Target, N-(5'-phosphoribosyl)anthranilate isomerase from Brochothrix: MTAVKICGLMTVAAVTAAAKAGADYIGFVLTPSKRQVSLAQAANLRKMAGNAKVVGVFLEPTAVFIQEAIAVIGLDFVQIHGALPSDLLLERPLIKARSLMEPPVSNAVYAELIDAPTPGSGKVVDWSAITAGAHPLWLAGGLTAANVSEAIRIVKPAVVDVSSGVETNGSKDSNKIIQFITTVQQLTKEEQ

Starting minibinder, 63 residues: MDDDMTPLERVIRMFREAARNGGNGDFEDIEEAKQILRAIIDNADDDPDAALRARSILDFLES

This is the structural model for those sequences.
Amino acid sequence: MTAVKICGLMTVAAVTAAAKAGADYIGFVLTPSKRQVSLAQAANLRKMAGNAKVVGVFLEPTAVFIQEAIAVIGLDFVQIHGALPSDLLLERPLIKARSLMEPPVSNAVYAELIDAPTPGSGKVVDWSAITAGAHPLWLAGGLTAANVSEAIRIVKPAVVDVSSGVETNGSKDSNKIIQFITTVQQLTKEEQ
Amino acid sequence: MDDDMTPLERVIRMFREAARNGGNGDFEDIEEAKQILRAIIDNADDDPDAALRARSILDFLES
Repeated sequence: MTAVKICGLMTVAAVTAAAKAGADYIGFVLTPSKRQVSLAQAANLRKMAGNAKVVGVFLEPTAVFIQEAIAVIGLDFVQIHGALPSDLLLERPLIKARSLMEPPVSNAVYAELIDAPTPGSGKVVDWSAITAGAHPLWLAGGLTAANVSEAIRIVKPAVVDVSSGVETNGSKDSNKIIQFITTVQQLTKEEQ
Repeated sequence: MDDDMTPLERVIRMFREAARNGGNGDFEDIEEAKQILRAIIDNADDDPDAALRARSILDFLES
């Protein structure tokens, strides 16, 4: 069974749509990006998360900032791109992102996330080249409702993670969010 | 008296400070950081490890 993550959420409407459609994870980008929300904004948006697990997404963070984000927002998971802080002592499950060109993570992590080299482009990578390491595999990058069924069939990831593939004109599109989640859920029903 | 930080270290420090300040108000700083990252990548022969890390950061920012 493949779980669904909707990432880069910035509005009550988008968080509500993801939660009501049955997303397993929702993601807030907490470090500089076009999708960044502040800790206070994410804490407010979390109220609409329903049963979804809340993931904080960080680029090159300090351990102090991660701990503050956990405290302010009530994060369930921490997702890190780039270097792990050397002094990180984390009481939440850690998802470590890497590119296809990097070796599997040797650290004790909850999952590895493979992100596409051209994030947000919609380009399909060669999924047959993706191999799971010692940890559960989360698949991101270039996913859409149109391609996610094939990505799941080839890669067999634990989680599929989408951001730009559910956007219209750079903003989260509630209908695309619902369609993405429904597509994955339908695939799971067909496997029974 | 000057800080001897590399350009990459300065960009990472900028991002960490901007993260603590939160919000959408620093788009100009992000675009400046991207320009510095591209310069590091363009000069990969000088410091290949810095260029790899700069590429990873830039890919995230452009996702």

The site is mostly loops. On the target, one stretch runs from Leu30 to Ser38, and another from Glu60 to Thr62, with helical Phe65 just beyond. Beside them lie the strand residues Val29, Val57, Leu59 and His81. The binder meets this surface mainly with its first and third helices. All structures and binding outcomes here come from a model, and none has been measured. Each round applies two swaps to the baseline, the best binder so far.

We begin with Arg16Glu and Ile30Ala. In helix 1, Arg16 forms a salt bridge with target Glu60, hydrogen-bonds to its backbone and touches target Thr62. In helix 2, Ile30 rests against target Pro32. The pair is predicted to be strongly deleterious. Glu16 keeps only the Thr62 contact, and Ala30 loses its hold. Glutamate cannot donate arginine's hydrogen bond and puts like charges together, a likely part of the cost.

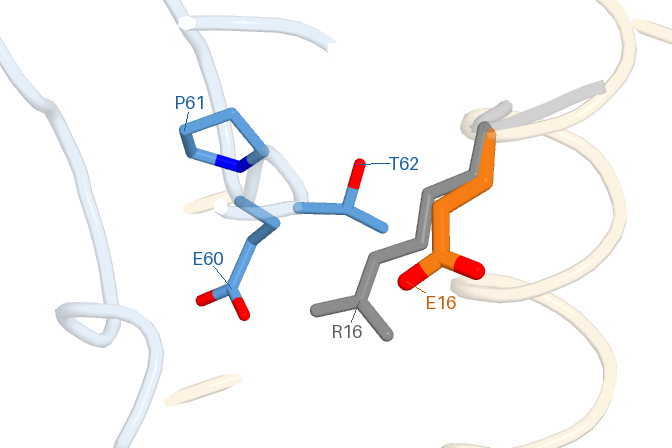
Arg16Glu beside target Glu60, Pro61 and Thr62, with the old side chain gray, the new one orange and target residues blue. Only one of the repeated predictions is pictured each time, with dashes for its possible hydrogen bonds; some don't hold up in repeat predictions, and the text doesn't count them.

Next come Asp3Pro and Ile57Met. Asp3 sits in a loop with no lasting target contact, while Ile57, in helix 3, lies against target Leu59 and Glu60. This design ranks better and becomes the baseline. Pro3 stays off the target, and Met57 touches the same two residues. Flexible methionine may fit more comfortably, or proline may stiffen the loop, but the contacts don't settle it.

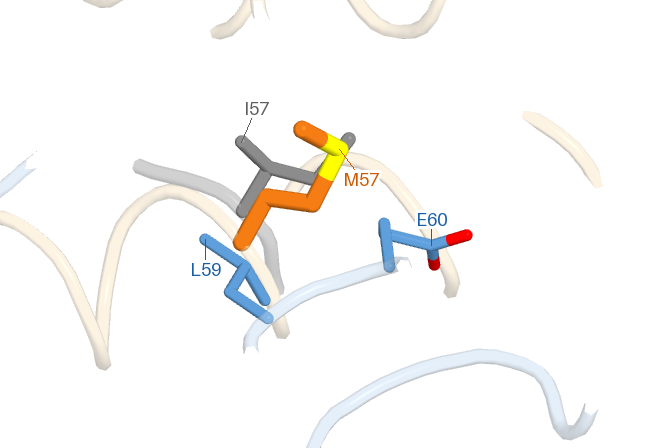
Ile57Met with target Leu59 and Glu60.

Round three tries Ser56Tyr and Phe60Ile, both in helix 3. Ser56 grazes target Gly82 and Glu102, and Phe60 nestles among target Val29, Val57, Leu59 and His81. The result ranks far worse. Tyr56 reaches target Ser99 and hydrogen-bonds to the backbone of target Arg98, but Ile60 retains only Leu59, and several other contacts, including Arg16's salt bridge, disappear. Isoleucine is probably too short to fill the ring's largely hydrophobic pocket.

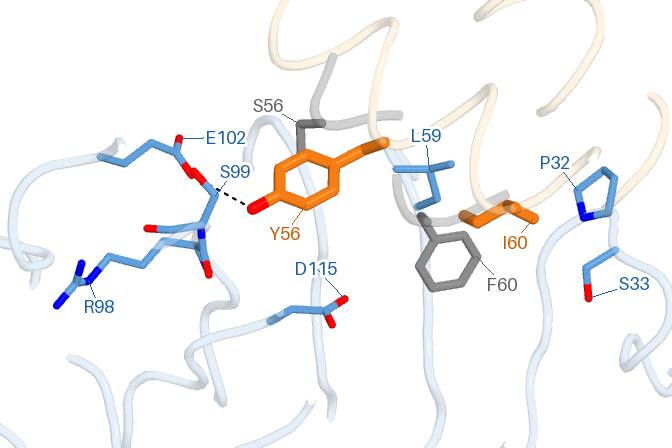
Phe60Ile and Ser56Tyr with target residues including Leu59, Arg98 and Ser99.

Leu52Asn and Ser63Trp follow. Leu52, in helix 3, touches target Glu102, and the terminal Ser63 makes backbone hydrogen bonds to target Lys34 and Arg35. These swaps are predicted to be deleterious. Asn52 loses contact, while Trp63 reaches target Cys7 and Ser163 and keeps only the Arg35 bond. The added surface apparently doesn't repay those losses.

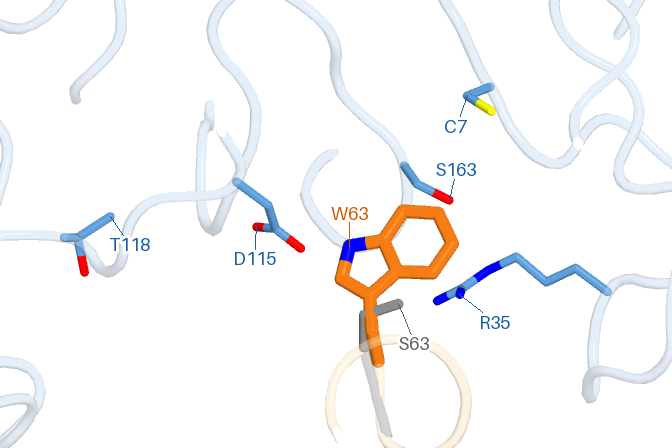
Ser63Trp with target residues including Cys7, Arg35 and Ser163.

Round five changes helix 1 with Ile12Tyr and Phe15Gly. Ile12 leans on target Glu60, and Phe15 covers target Pro32 and Leu59. The variant ranks far worse, and the model cannot place it reliably on the target. Glycine removes a hydrophobic side chain and tends to weaken helices, while tyrosine may crowd its neighbors. Either could be responsible.

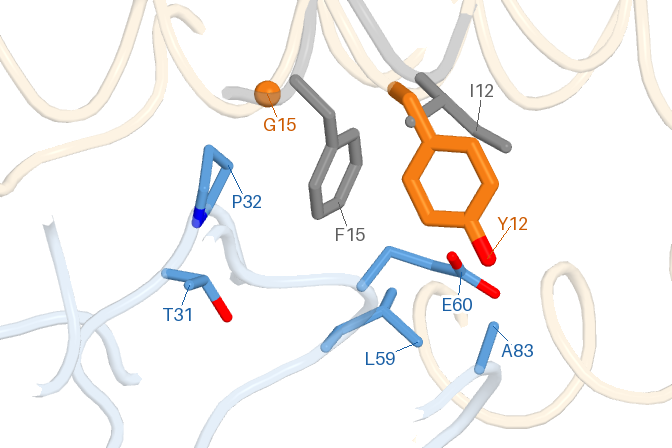
Ile12Tyr and Phe15Gly laid onto the earlier design's pose, near target Pro32, Leu59 and Glu60.

Now we try Ala18Phe and Ile30Asn. Ala18, in helix 1, brushes target Pro32 and Gln36, and in this baseline Ile30 touches target Ser33. The predicted effect is deleterious. Phe18 makes no more contact than alanine, Asn30 only skims Pro32, and Arg16's salt bridge goes. A polar residue at 30 may fit less well against the target loop or the binder's own helices.

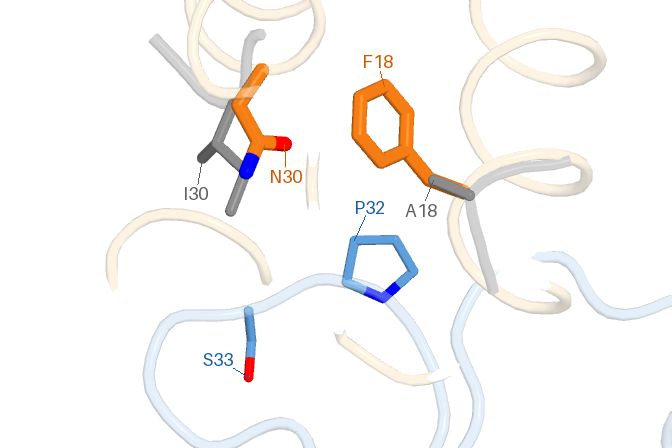
Ala18Phe and Ile30Asn near target Pro32 and Ser33.

Round seven pairs Ile12Asn with Ala19Tyr. Ile12 meets target Glu60, while Ala19, also in helix 1, tucks against target Thr31, Pro32 and Phe65. This combination ranks far worse. Tyr19 adds target Pro61 and hydrogen bonds to the backbones of target Glu60 and Thr62. However, Asn12 hardly reaches Glu60, and Arg16 loses both its bonds to that residue. The large ring may be intruding where alanine allowed a close approach.

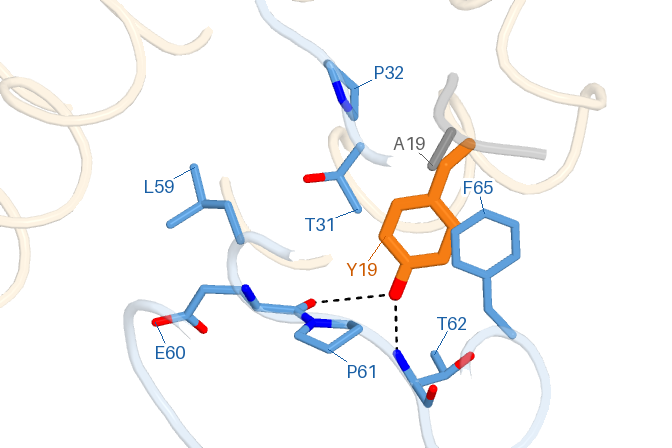
Ala19Tyr among target Thr31, Pro32, Glu60, Pro61, Thr62 and Phe65.

Ala19Tyr is then combined with Met57Tyr. Ala19 again starts against target Thr31, Pro32 and Phe65, and Met57 against target Leu59 and Glu60. The prediction is strongly deleterious. Both tyrosines gain contacts, Tyr19 hydrogen-bonding to the Leu59 backbone and Tyr57 to Glu60. Yet binder Phe15 moves from Pro32 to Glu60, and binder Ser63 lets go of target Lys34, suggesting that the extra bulk shifts the binder.

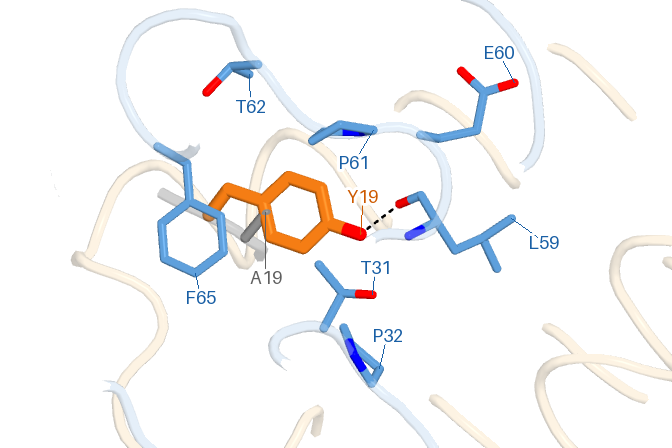
Ala19Tyr near target Thr31, Leu59, Glu60 and Phe65, with the old binder laid onto the new pose.

Round nine brings Ile30Thr and Phe60Ile. Ile30 touches target Ser33, and Phe60 occupies the pocket of target Val29, Val57, Leu59 and His81. The design ranks worse. Thr30 loses contact, and Ile60 reaches only Ser33 and Leu59. As in round three, Arg16's salt bridge goes and binder Ala19 leaves target Thr31, hinting that the ring at 60 helps position the whole binder.

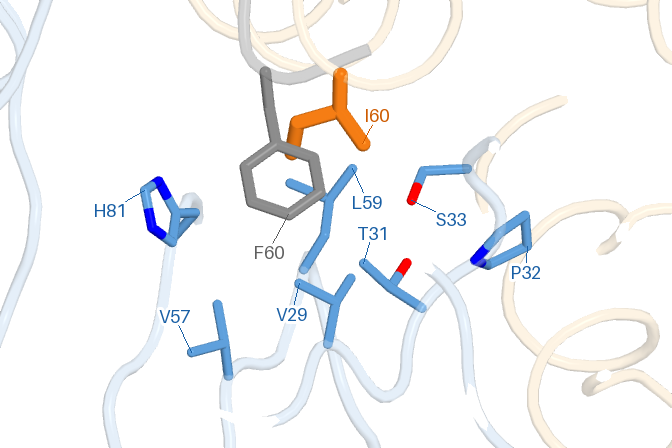
Phe60Ile with target residues including Val29, Ser33, Val57, Leu59 and His81.

Next are Phe27Lys and Leu61Val. Phe27, in helix 2, has no consistent target contact, and Leu61, in helix 3, rests on target Leu59. Together they are predicted to be beneficial, and both join the baseline. Lys27 stays clear of the target, and Val61 only lightly meets target Pro32, Ser33, Lys34 and Leu59. Binder Phe60 gains Ser33, and binder Glu62 takes over Ser63's backbone bond to Lys34. The smaller valine may let the helix settle against this loop. Arg16's salt bridge is lost here too, so it seems dispensable.

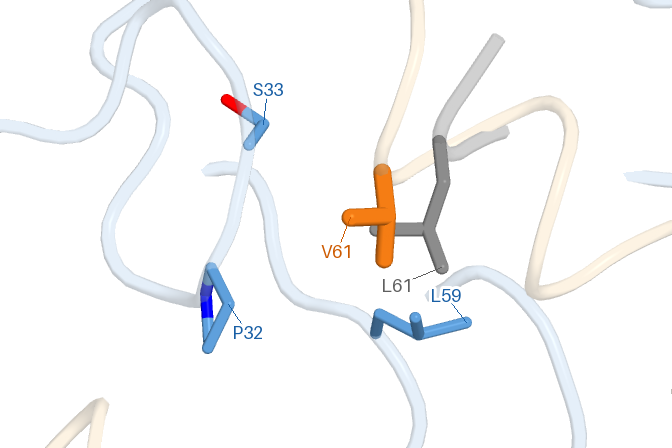
Leu61Val with target Pro32, Ser33 and Leu59.

Round eleven tests Arg16Tyr and Ala19Tyr. Arg16 still hydrogen-bonds to the backbone of target Glu60 and touches target Thr62, while Ala19 contacts target Thr31 and Phe65. The outcome ranks far worse. Tyr16 only grazes Thr62, and Tyr19 trades Thr31 for target Pro32. The missing backbone bond and crowding at 19 are both plausible causes.

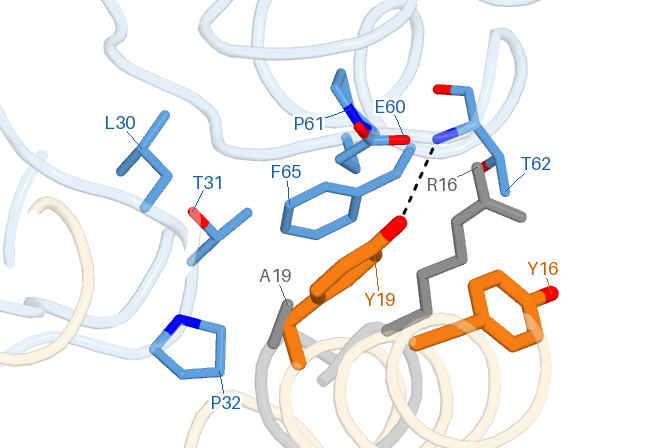
Ala19Tyr and Arg16Tyr with target residues including Thr31, Pro32, Glu60, Thr62 and Phe65.

Then come Ala18Gln and Phe60Trp. Ala18 skims target Pro32 and Gln36, and Phe60 contacts target Val29, Ser33, Val57, Leu59 and His81. This pair is predicted to be deleterious. Gln18 sits more firmly against Pro32, with a backbone hydrogen bond to Gln36. Trp60 keeps the pocket, gives up Ser33 and hydrogen-bonds to the Pro32 backbone. These contacts don't explain the decline, though tryptophan may be oversized.

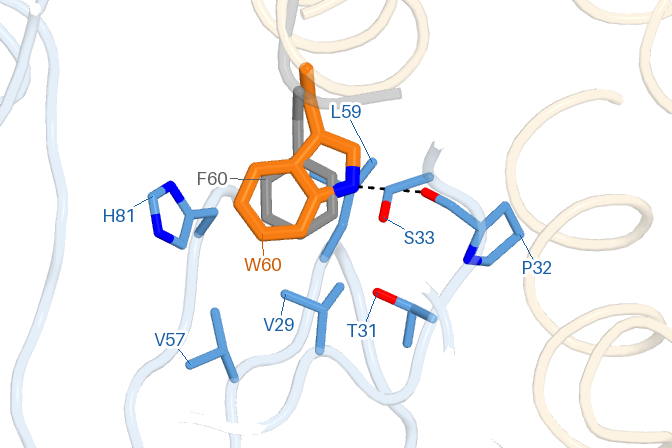
Phe60Trp with target residues including Val29, Pro32, Val57, Leu59 and His81.

Round thirteen introduces Arg16Lys and Leu52Tyr. Arg16 holds the backbone of target Glu60 and touches target Thr62, and Leu52 lies against target Met101 and Glu102. It ranks worse than the baseline. Lys16 keeps only Thr62, while Tyr52 gives up Met101 and hydrogen-bonds to target Ser99. Lysine preserves the charge but not the backbone bond, which suggests that arginine's reach and shape matter.

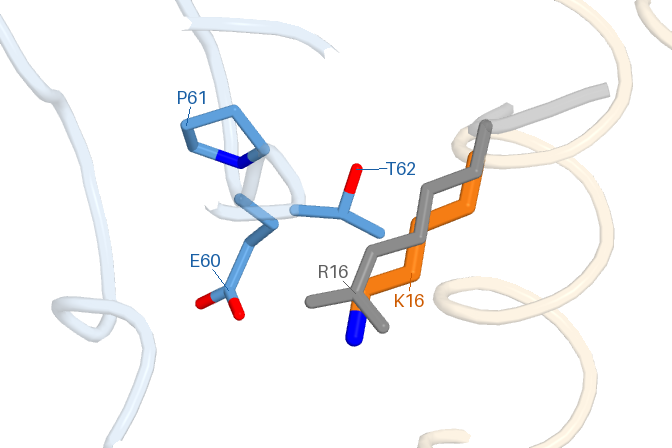
Arg16Lys with target Glu60, Pro61 and Thr62.

Phe15Leu and Gly23Pro come next. Phe15 spans target Pro32 and Leu59, and Gly23, in the loop after helix 1, just brushes target Gln36. The swaps are predicted to be beneficial and are carried forward. Leu15 keeps Pro32, and Pro23 lies along target Gln36, Val37 and Ser38. Binder Arg20 also picks up target Phe65, and binder Phe60 adds target Phe58. Proline plausibly supplies both contact surface and rigidity, though leucine may share the credit.

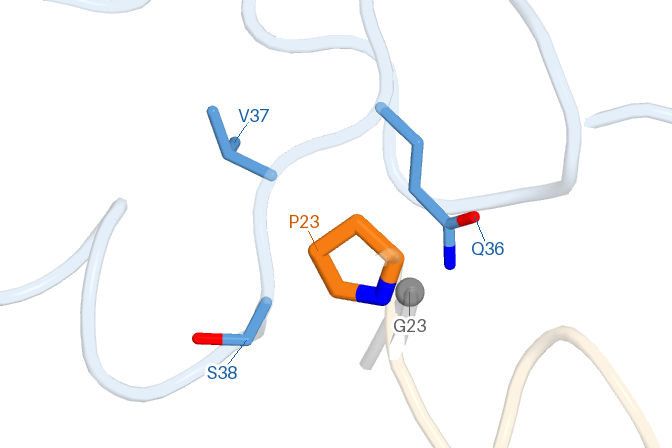
Gly23Pro against target Gln36, Val37 and Ser38.

Round fifteen applies Ile12Met and Arg16Tyr. Ile12 rests on target Glu60, and Arg16 bonds to that residue's backbone and touches target Thr62. The variant ranks far worse. Met12 makes only faint contact, and Tyr16 lies against Thr62 and target Phe65 without the hydrogen bond. Loosening two holds on Glu60 probably outweighs the new aromatic contact.

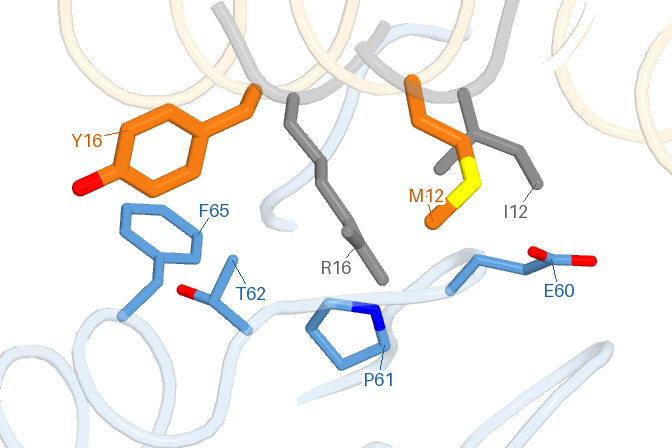
Arg16Tyr and Ile12Met with target Glu60, Pro61, Thr62 and Phe65.

The best design is round fourteen's, carrying Asp3Pro, Phe15Leu, Gly23Pro, Phe27Lys, Ile57Met and Leu61Val. It ranks far better than the start, and its interface is predicted with confidence.

Final binder: MDPDMTPLERVIRMLREAARNGPNGDKEDIEEAKQILRAIIDNADDDPDAALRARSMLDFVES

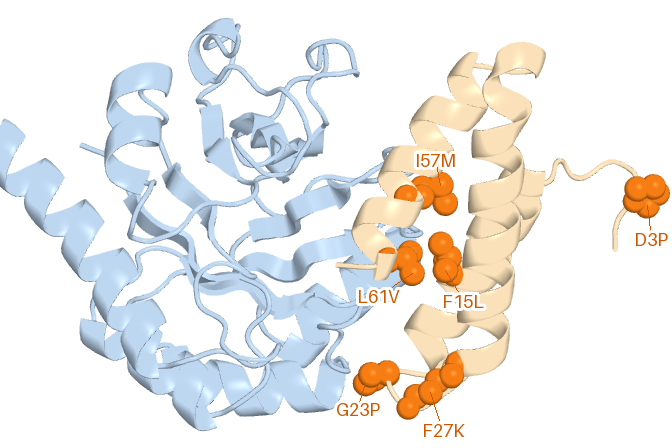
The final complex, with the target pale blue, the binder pale orange and side chains changed from the start as orange spheres.

Because swaps came in pairs, each position's preference is an inference. The predictions favor phenylalanine at binder position 60, filling the pocket around target Val29, Val57, Leu59 and His81. They favor arginine at 16 for its bond to the target Glu60 backbone, with binder Ile12, Met57 and the untested Arg53 salt bridge surrounding that same residue. Position 19 appears to need a small side chain against target Thr31 and Phe65.

Along the target loop from Pro32 to Ser38, the predictions favor modest nonpolar side chains: leucine at binder position 15, proline at 23, isoleucine at 30 and valine at 61, with leucine at 52 covering target Met101 farther away. They weigh against trimming these hydrophobic contacts to glycine or small polar residues, enlarging Ala18, and adding tyrosine or tryptophan at the interface, where new contacts repeatedly came with a worse ranking.